# Side-chain swaps in a minibinder for an HTH arsR-type domain-containing protein

The target is an HTH arsR-type domain-containing protein.

Target sequence: MHAFDVLGDPVRRRILELLVTGEQSSGALTEHIRAEFGISQPAVSQHLRVLRESGFATVRPDGARRLYAVDPEPLQDLHAWLDRFRALWTPHLDALETELARGRRQRRLRESTNPDPHQGSSP

Starting binder sequence: SRSREERAAFALEIMAAVVAEIFRELKREVGDDPGEVERLRRRIMRHALELVGRLGFDPEASERTLRRALQ

Modelled complex:
């Protein structure tokens, strides 16, 4: 999944967290990430390039600076994926509720016909 | 590769968080009986492993991640 490729890297997730609160210069981002992760400036630049090329971040010039901002549009792909995963659960939830109801009924029947003090739960 | 492994681990953690939410919701229906809660956990684990396995995730990594999330 495209969003999982980008967001699977903890450095890129952290860069996006910094950008959620507002635009940041490439210099400010590099300083934060180098201090936090101990990676090189070229490594930070490479992560920023991946974020730009994937559409998770945009960059605009501001005088001599380059200002990065998060683009929320690719996050909709992750949200859509999570919605699909939740939907896959629907038949399993129906089965689980049936299993739970059947189990409660069977325990009641055992208790009414065999009031054993050490009555165990099913495995 | 390392990037592929990191992506898979992240996806598993997100899926496990959804499964843990389902477990918490259904746990309210079965109450506080430890035997009932353990049976619910096992049933949820079976369903979760089936779903995650169909999505192509590694069985051992899936089981470890899901067990941790359902504790």
């Amino acid at each position: 999944m495209h969003a999982f490729d980008v967001l699977g890297d903890p450095v890129r997730r952290r860069i996006l967290e910094l950008l959620v609160t507002g635009e940041q210069s490439s210099g400010a981002l590099t300083e934060h990430i180098r201090a936090e992760f101990g990676i090189s400036q070229p490594a930070v630049s490479q992560h920023l390039r991946v974020l730009r090329e994937s559409g998770f971040a945009t960059v605009r010039p501001d005088g001599a600076r380059r200002l990065y901002a998060v683009d929320p549009e690719p996050l909709q792909d992750l949200h859509a994926w999570l919605d699909r995963f939740r939907a896959l659960w629907t038949p399993h939830l129906d089965a689980l509720e049936t299993e739970l109801a059947r189990g409660r009924r069977q325990r009641r029947l055992r208790e009414s016909t065999n009031p054993d003090p050490h009555q165990g739960s099913s495995p | 590769s390392r990037s592929r492994e990191e992506r898979a681990a992240f996806a598993l953690e997100i899926m496990a968080a959804v499964v843990a939410e389902i477990f918490r919701e259904l746990k309210r229906e079965v109450g506080d009986d430890p035997g009932e809660v353990e049976r619910l956990r096992r049933r949820i684990m079976r369903h979760a492993l089936e779903l995650v396995g169909r999505l192509g995730f590694d069985p051992e990594a899936s089981e470890r991640t899901l067990r941790r999330a359902l504790q």

All structures here are computed, and each effect reflects how a predicted interface is rated rather than a measurement.

## Trial 1

Q: With the starting binder as the parent, what does Glu6→Thr + Glu50→Leu do?

A: Predicted binding is reduced. In the parent, Glu6 on helix 1 lies near the target's like-charged Asp9, and Glu50 on helix 2 grazes target His92. Removing a repulsion seems helpful, but the variant cannot be placed reliably, so contacts do not explain the loss.

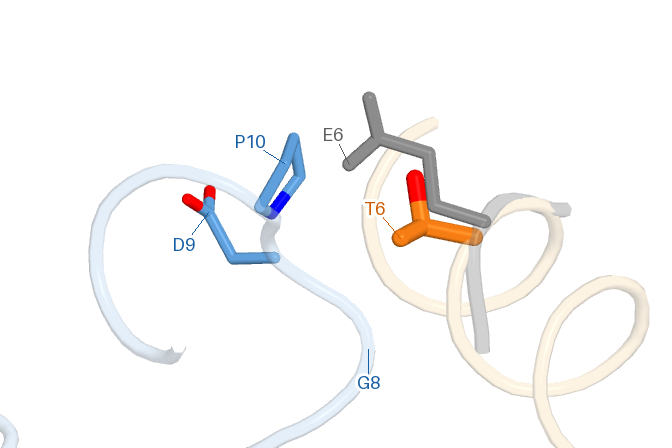
Glu6→Thr overlaid on the parent's pose, with the old side chain gray, the new one orange, and target Gly8, Asp9 and Pro10 blue. Throughout, dashed lines are the polar contacts of just the one model drawn; the discussion ignores those that don't recur across predictions.

## Trial 2

Q: How does Ala11→Phe + Arg39→His fare?

A: It comes out behind in the prediction. Ala11 on helix 1 touches target Phe4, while Arg39 on helix 2 sits near target Arg107 and Ser122. A rigid ring at position 11 may fit poorly, but the variant's placement is uncertain and either swap could be responsible.

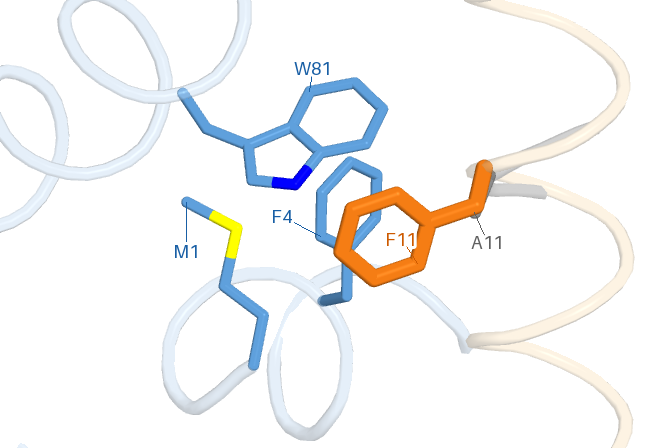
Ala11→Phe overlaid on the parent's pose, beside target Met1, Phe4 and Trp81.

## Trial 3

Q: What follows from Phe10→Ile on helix 1?

A: The swap is predicted to be very damaging. The parent's ring nestles against target Phe4, Leu7, Gly8 and Arg13. Isoleucine is hydrophobic too, but its short, branched shape probably cannot cover this patch, and no dependable binding arrangement emerges.

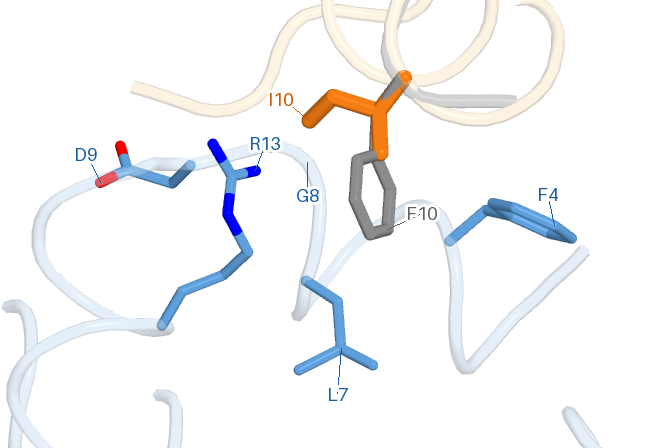
Phe10→Ile superimposed on the parent's pose, with target Phe4, Leu7, Gly8 and Arg13.

## Trial 4

Q: What is the effect of Leu55→Ala on helix 2?

A: The calculation disfavors it. Leu55 rests against target Phe85, which a lone methyl group would presumably struggle to reach. The variant's own contacts are unresolved.

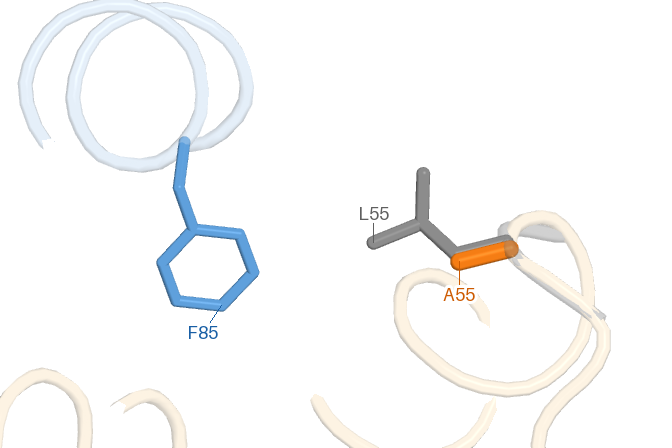
Leu55→Ala laid over the parent's pose, next to target Phe85.

## Trial 5

Q: How does Phe10→Met compare with the parent?

A: It falls far behind in the prediction. The ring's contacts with target Phe4, Leu7, Gly8 and Arg13 give way to an ill-defined complex. Since neither flexible methionine nor branched isoleucine substitutes, the patch seems to need a broad, flat side chain.

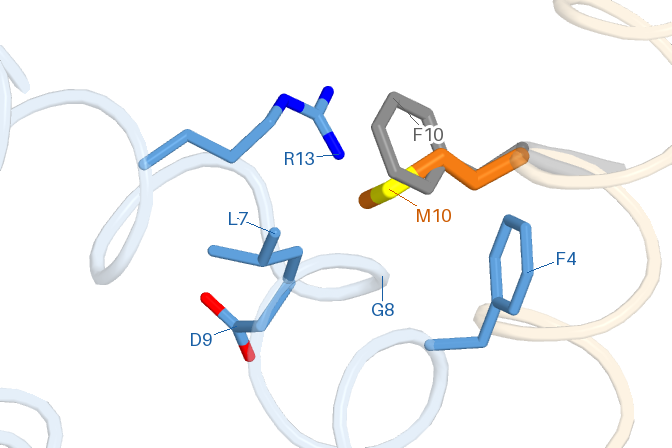
Phe10→Met overlaid on the parent's pose, among target Phe4, Leu7, Gly8 and Arg13.

## Trial 6

Q: What happens with Ile14→Phe on helix 1?

A: Predicted binding drops sharply. Ile14 fits against target Phe4 and Leu82, and the variant finds no convincing position on the target. An aromatic ring may be too bulky for this space.

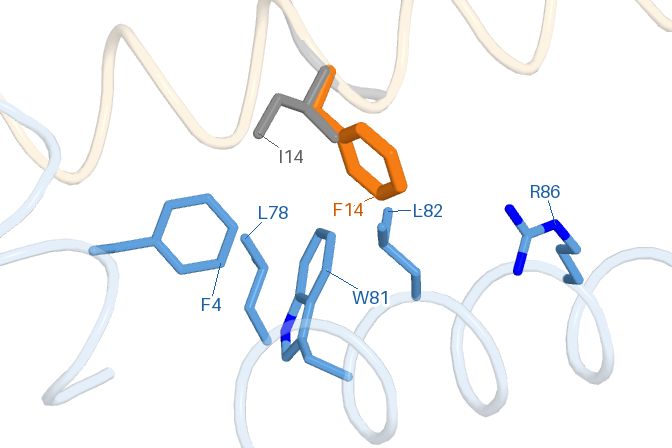
Ile14→Phe superimposed on the parent's pose, near target Phe4, Leu78, Trp81 and Leu82.

## Trial 7

Q: Does Leu51→Ser on helix 2 help or hurt?

A: It is predicted to impair binding severely. Leu51 lies against target Leu88, Trp89 and His92. Small, polar serine would likely leave that largely nonpolar surface uncovered, though the modelled complex is too uncertain to show this.

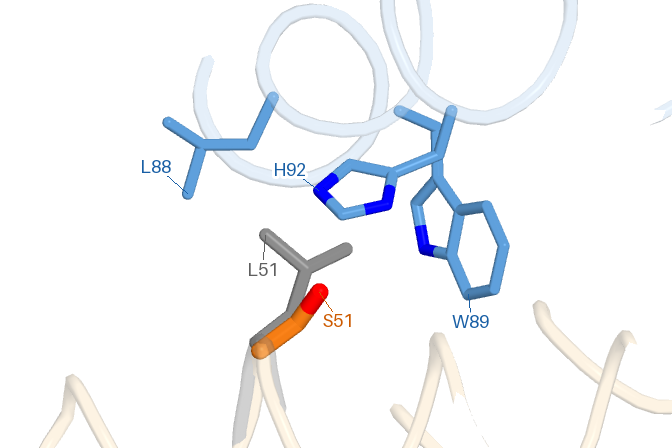
Leu51→Ser laid over the parent's pose, with target Leu88, Trp89 and His92.

## Trial 8

Q: What does Ala11→Met on helix 1 do?

A: Predicted binding is greatly improved, and this variant becomes the parent. Alanine reaches only target Phe4, whereas methionine also meets target Trp81, although binder Ile14 loses its contact with Phe4. A long, pliable side chain plausibly bridges the two rings in a way that the stiffer phenylalanine of trial 2 may not.

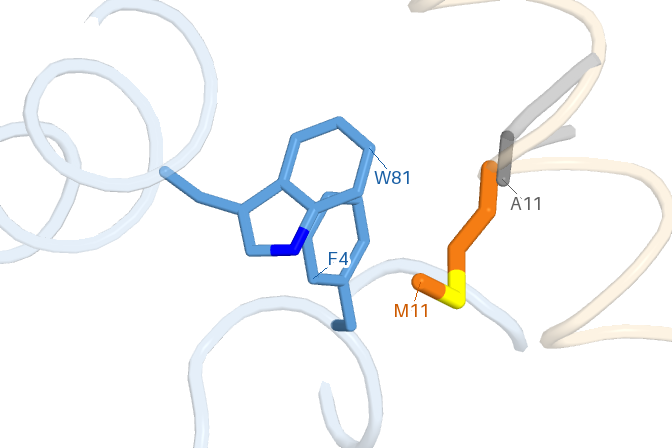
Ala11→Met with target Phe4 and Trp81.

## Trial 9

Q: How does Leu55→Arg fare in the new parent?

A: The calculation strongly disfavors it. Leu55 now touches both Phe85 and Leu88 of the target, and with arginine the binder has no reliable placement. Together with the alanine result, this suggests that the site needs nonpolar bulk, which a charged side chain supplies poorly.

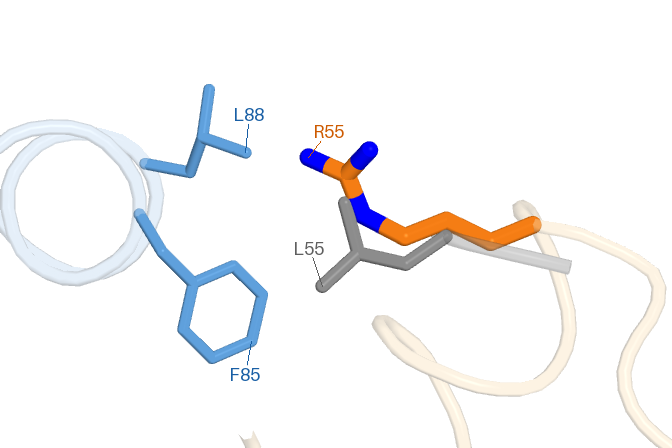
Leu55→Arg beside target Phe85 and Leu88.

## Trial 10

Q: What is the result of Met11→Gly?

A: Predicted binding is much reduced. Glycine has no side chain to span target Phe4 and Trp81, and the complex becomes poorly defined. Its flexible backbone may also weaken helix 1.

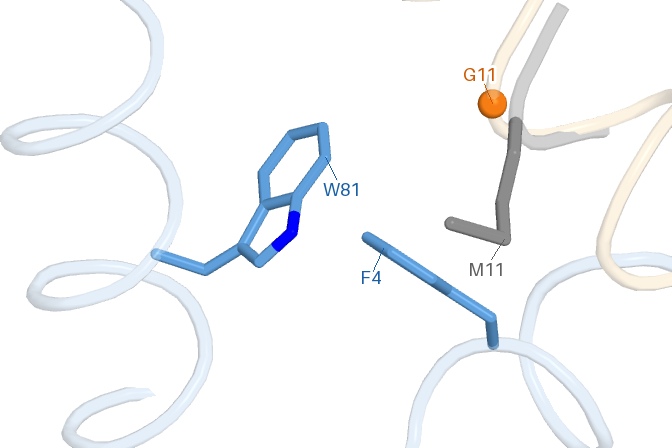
Met11→Gly near target Phe4 and Trp81.

## Trial 11

Q: What comes of Val18→Trp + Leu40→Val, one on each helix?

A: The pair is predicted to be highly damaging. Trp18 keeps valine's contacts with target Phe85 and Arg86 and adds Trp89, while Val40 settles against target Leu100, which leucine only brushes. Binder His47 also gains a hydrogen bond to target Glu99.

However, binder Glu21 loses its salt bridge to target Arg86, and binder Val30 leaves Leu100. The large indole may shift the helices at a cost exceeding these gains, but neither swap is tested alone.

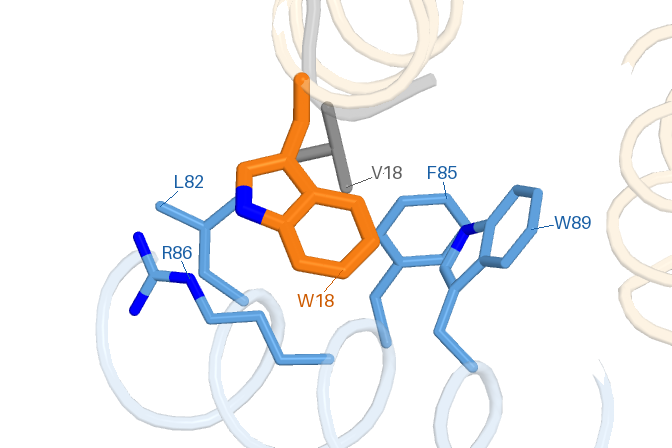
Val18→Trp among target Leu82, Phe85, Arg86 and Trp89.

## Trial 12

Q: How does Ile14→Leu + Ile22→Ser on helix 1 compare?

A: It comes out ahead in the prediction, and both swaps pass into the parent. Leu14 trades target Leu82 for Phe4 and Leu78. Where Ile22 touches target Trp89 and Leu93, Ser22 stays against Trp89 and hydrogen-bonds to it, as a hydroxyl can with an indole NH.

Binder Leu26 and Ile44 gain contacts with target Leu93 and Trp89, respectively, while some others disappear, including the salt bridge from binder Glu21 to target Arg86. The helices may seat better overall, though the credit cannot be divided between the swaps.

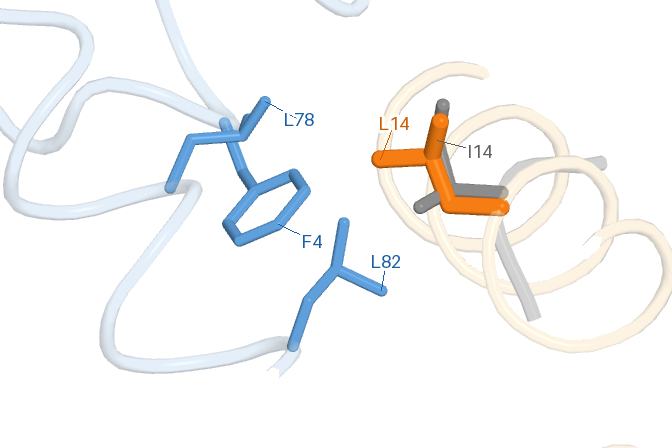
Ile14→Leu with target Phe4, Leu78 and Leu82.

## Trial 13

Q: What does Glu6→Arg + Phe10→Thr do?

A: The pair is predicted to impair binding. Arg6 removes the repulsion with target Asp9 but only skims target Phe4. Thr10 retains Phe4 while giving up target Leu7, Gly8 and Arg13. Binder Arg7 also loses its salt bridge to target Asp5, and binder Leu14 parts from Phe4. Given trials 3 and 5, the missing ring is a likely contributor.

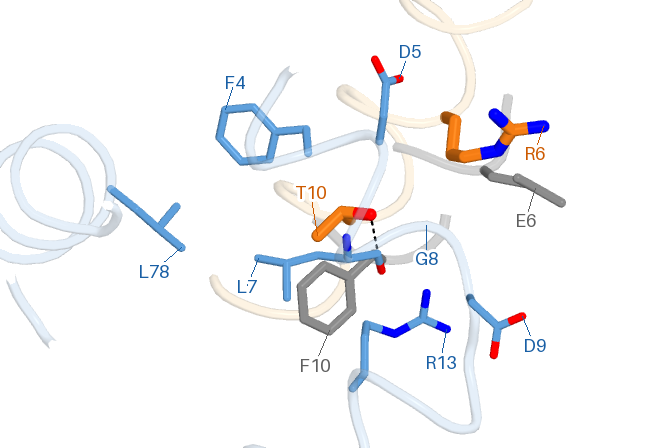
Glu6→Arg + Phe10→Thr near target Phe4, Asp5, Leu7, Gly8, Asp9 and Arg13.

## Trial 14

Q: What follows from Glu29→Arg + His47→Arg, one on each helix?

A: The swaps are predicted to be tolerated, with binding about unchanged, and the parent stays. Position 29 exchanges a salt bridge to target Arg104 for one to the previously repelling Glu97, and makes a backbone hydrogen bond with Arg104. Arg47 preserves histidine's contacts with target Trp89, His92 and Leu96 and adds a salt bridge to Glu99. Binder Leu26 loses touch with target Leu100, which may offset the new pairings.

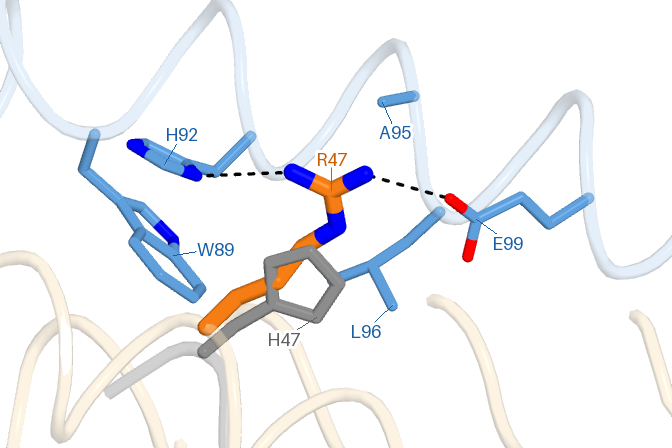
His47→Arg with target Trp89, His92, Leu96 and Glu99.

## Trial 15

Q: How does Arg7→Tyr + Val52→Leu fare?

A: The prediction puts it far behind. Arg7 on helix 1 touches target His2 and Phe4 and pairs with Asp5, whereas uncharged tyrosine holds no consistent contact. Position 52 on helix 2 only grazes target Phe85 with either residue. Binder Met11 and Met15 also lose target Phe4 and Trp81, respectively, suggesting that this end of the interface loosens, although neither swap is isolated.

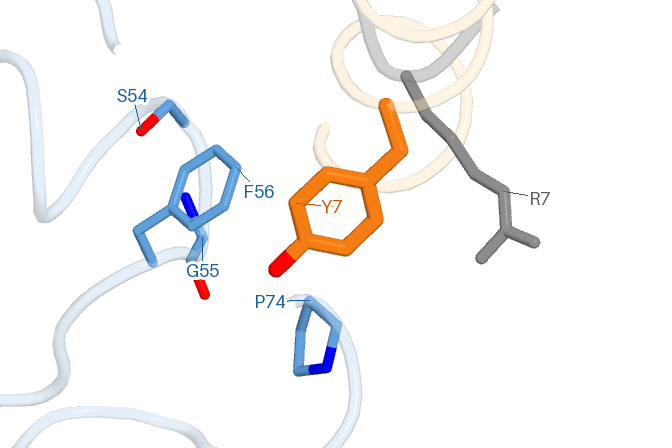
Arg7→Tyr with the parent laid onto the variant's pose, showing target Ser54, Gly55, Phe56 and Pro74.

## Trial 16

Q: What is the effect of Glu29→Lys on helix 1?

A: The swap is predicted to be advantageous and is kept. Glu29 pairs with target Arg104 but sits near the negative Glu97. Lysine forms a salt bridge with Glu97 and a backbone hydrogen bond with Arg104, so turning repulsion into attraction probably helps. Arginine makes the same contacts in trial 14 without a net gain, which could reflect its different shape or the accompanying swap.

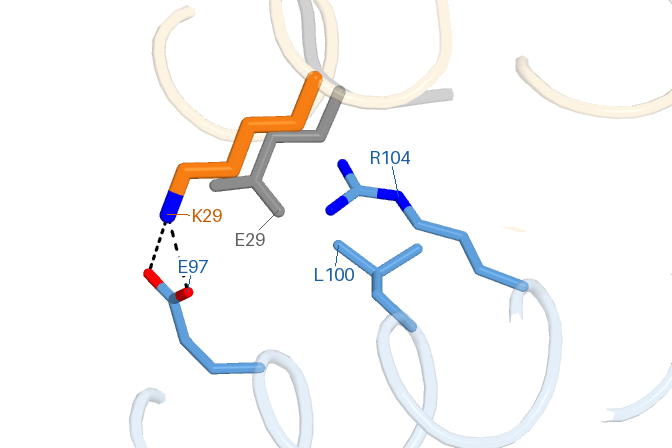
Glu29→Lys beside target Glu97, Leu100 and Arg104.

## What the predictions favor

The best design carries Ala11→Met + Ile14→Leu + Ile22→Ser + Glu29→Lys. Its interface is confidently modelled, and it comes out far ahead of the start in the prediction.

Final binder sequence: SRSREERAAFMLELMAAVVAESFRELKRKVGDDPGEVERLRRRIMRHALELVGRLGFDPEASERTLRRALQ

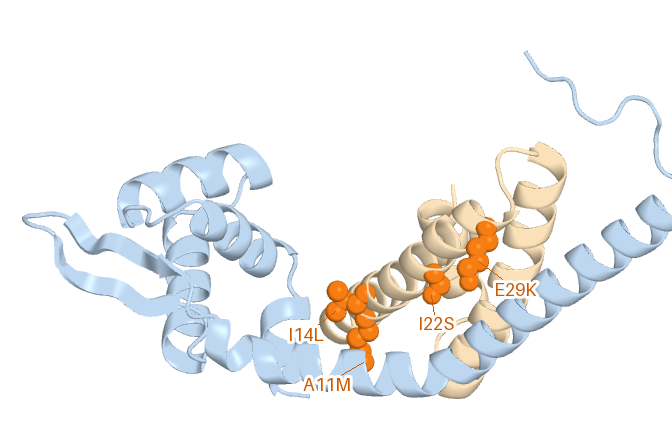
The final complex, with the target pale blue, the binder pale orange and the side chains that differ from the start as orange spheres.

The predictions favor a closely fitted hydrophobic face across both binder helices. On helix 1, that means Phe10 over the target's Phe4 and Leu7 patch, flexible Met11 against target Phe4 and Trp81, and an aliphatic residue at 14. On helix 2, Leu51 and Leu55 supply nonpolar bulk around target Phe85, Leu88 and Trp89. Binder Ser22, favored together with Leu14, offers Trp89 a hydrogen bond, and binder His47 makes one to target His92.

Around this face, the favored design matches charges: binder Arg7, Lys29, Glu36 and Arg43 pair with target Asp5, Glu97, Arg107 and Glu99, respectively.

The calculations argue against removing the ring at binder position 10, placing glycine at 11 or phenylalanine at 14, putting serine at 51, and shrinking or charging 55. Tyrosine at 7, phenylalanine at 11 and tryptophan at 18 also look unfavorable, though each appears only alongside another swap.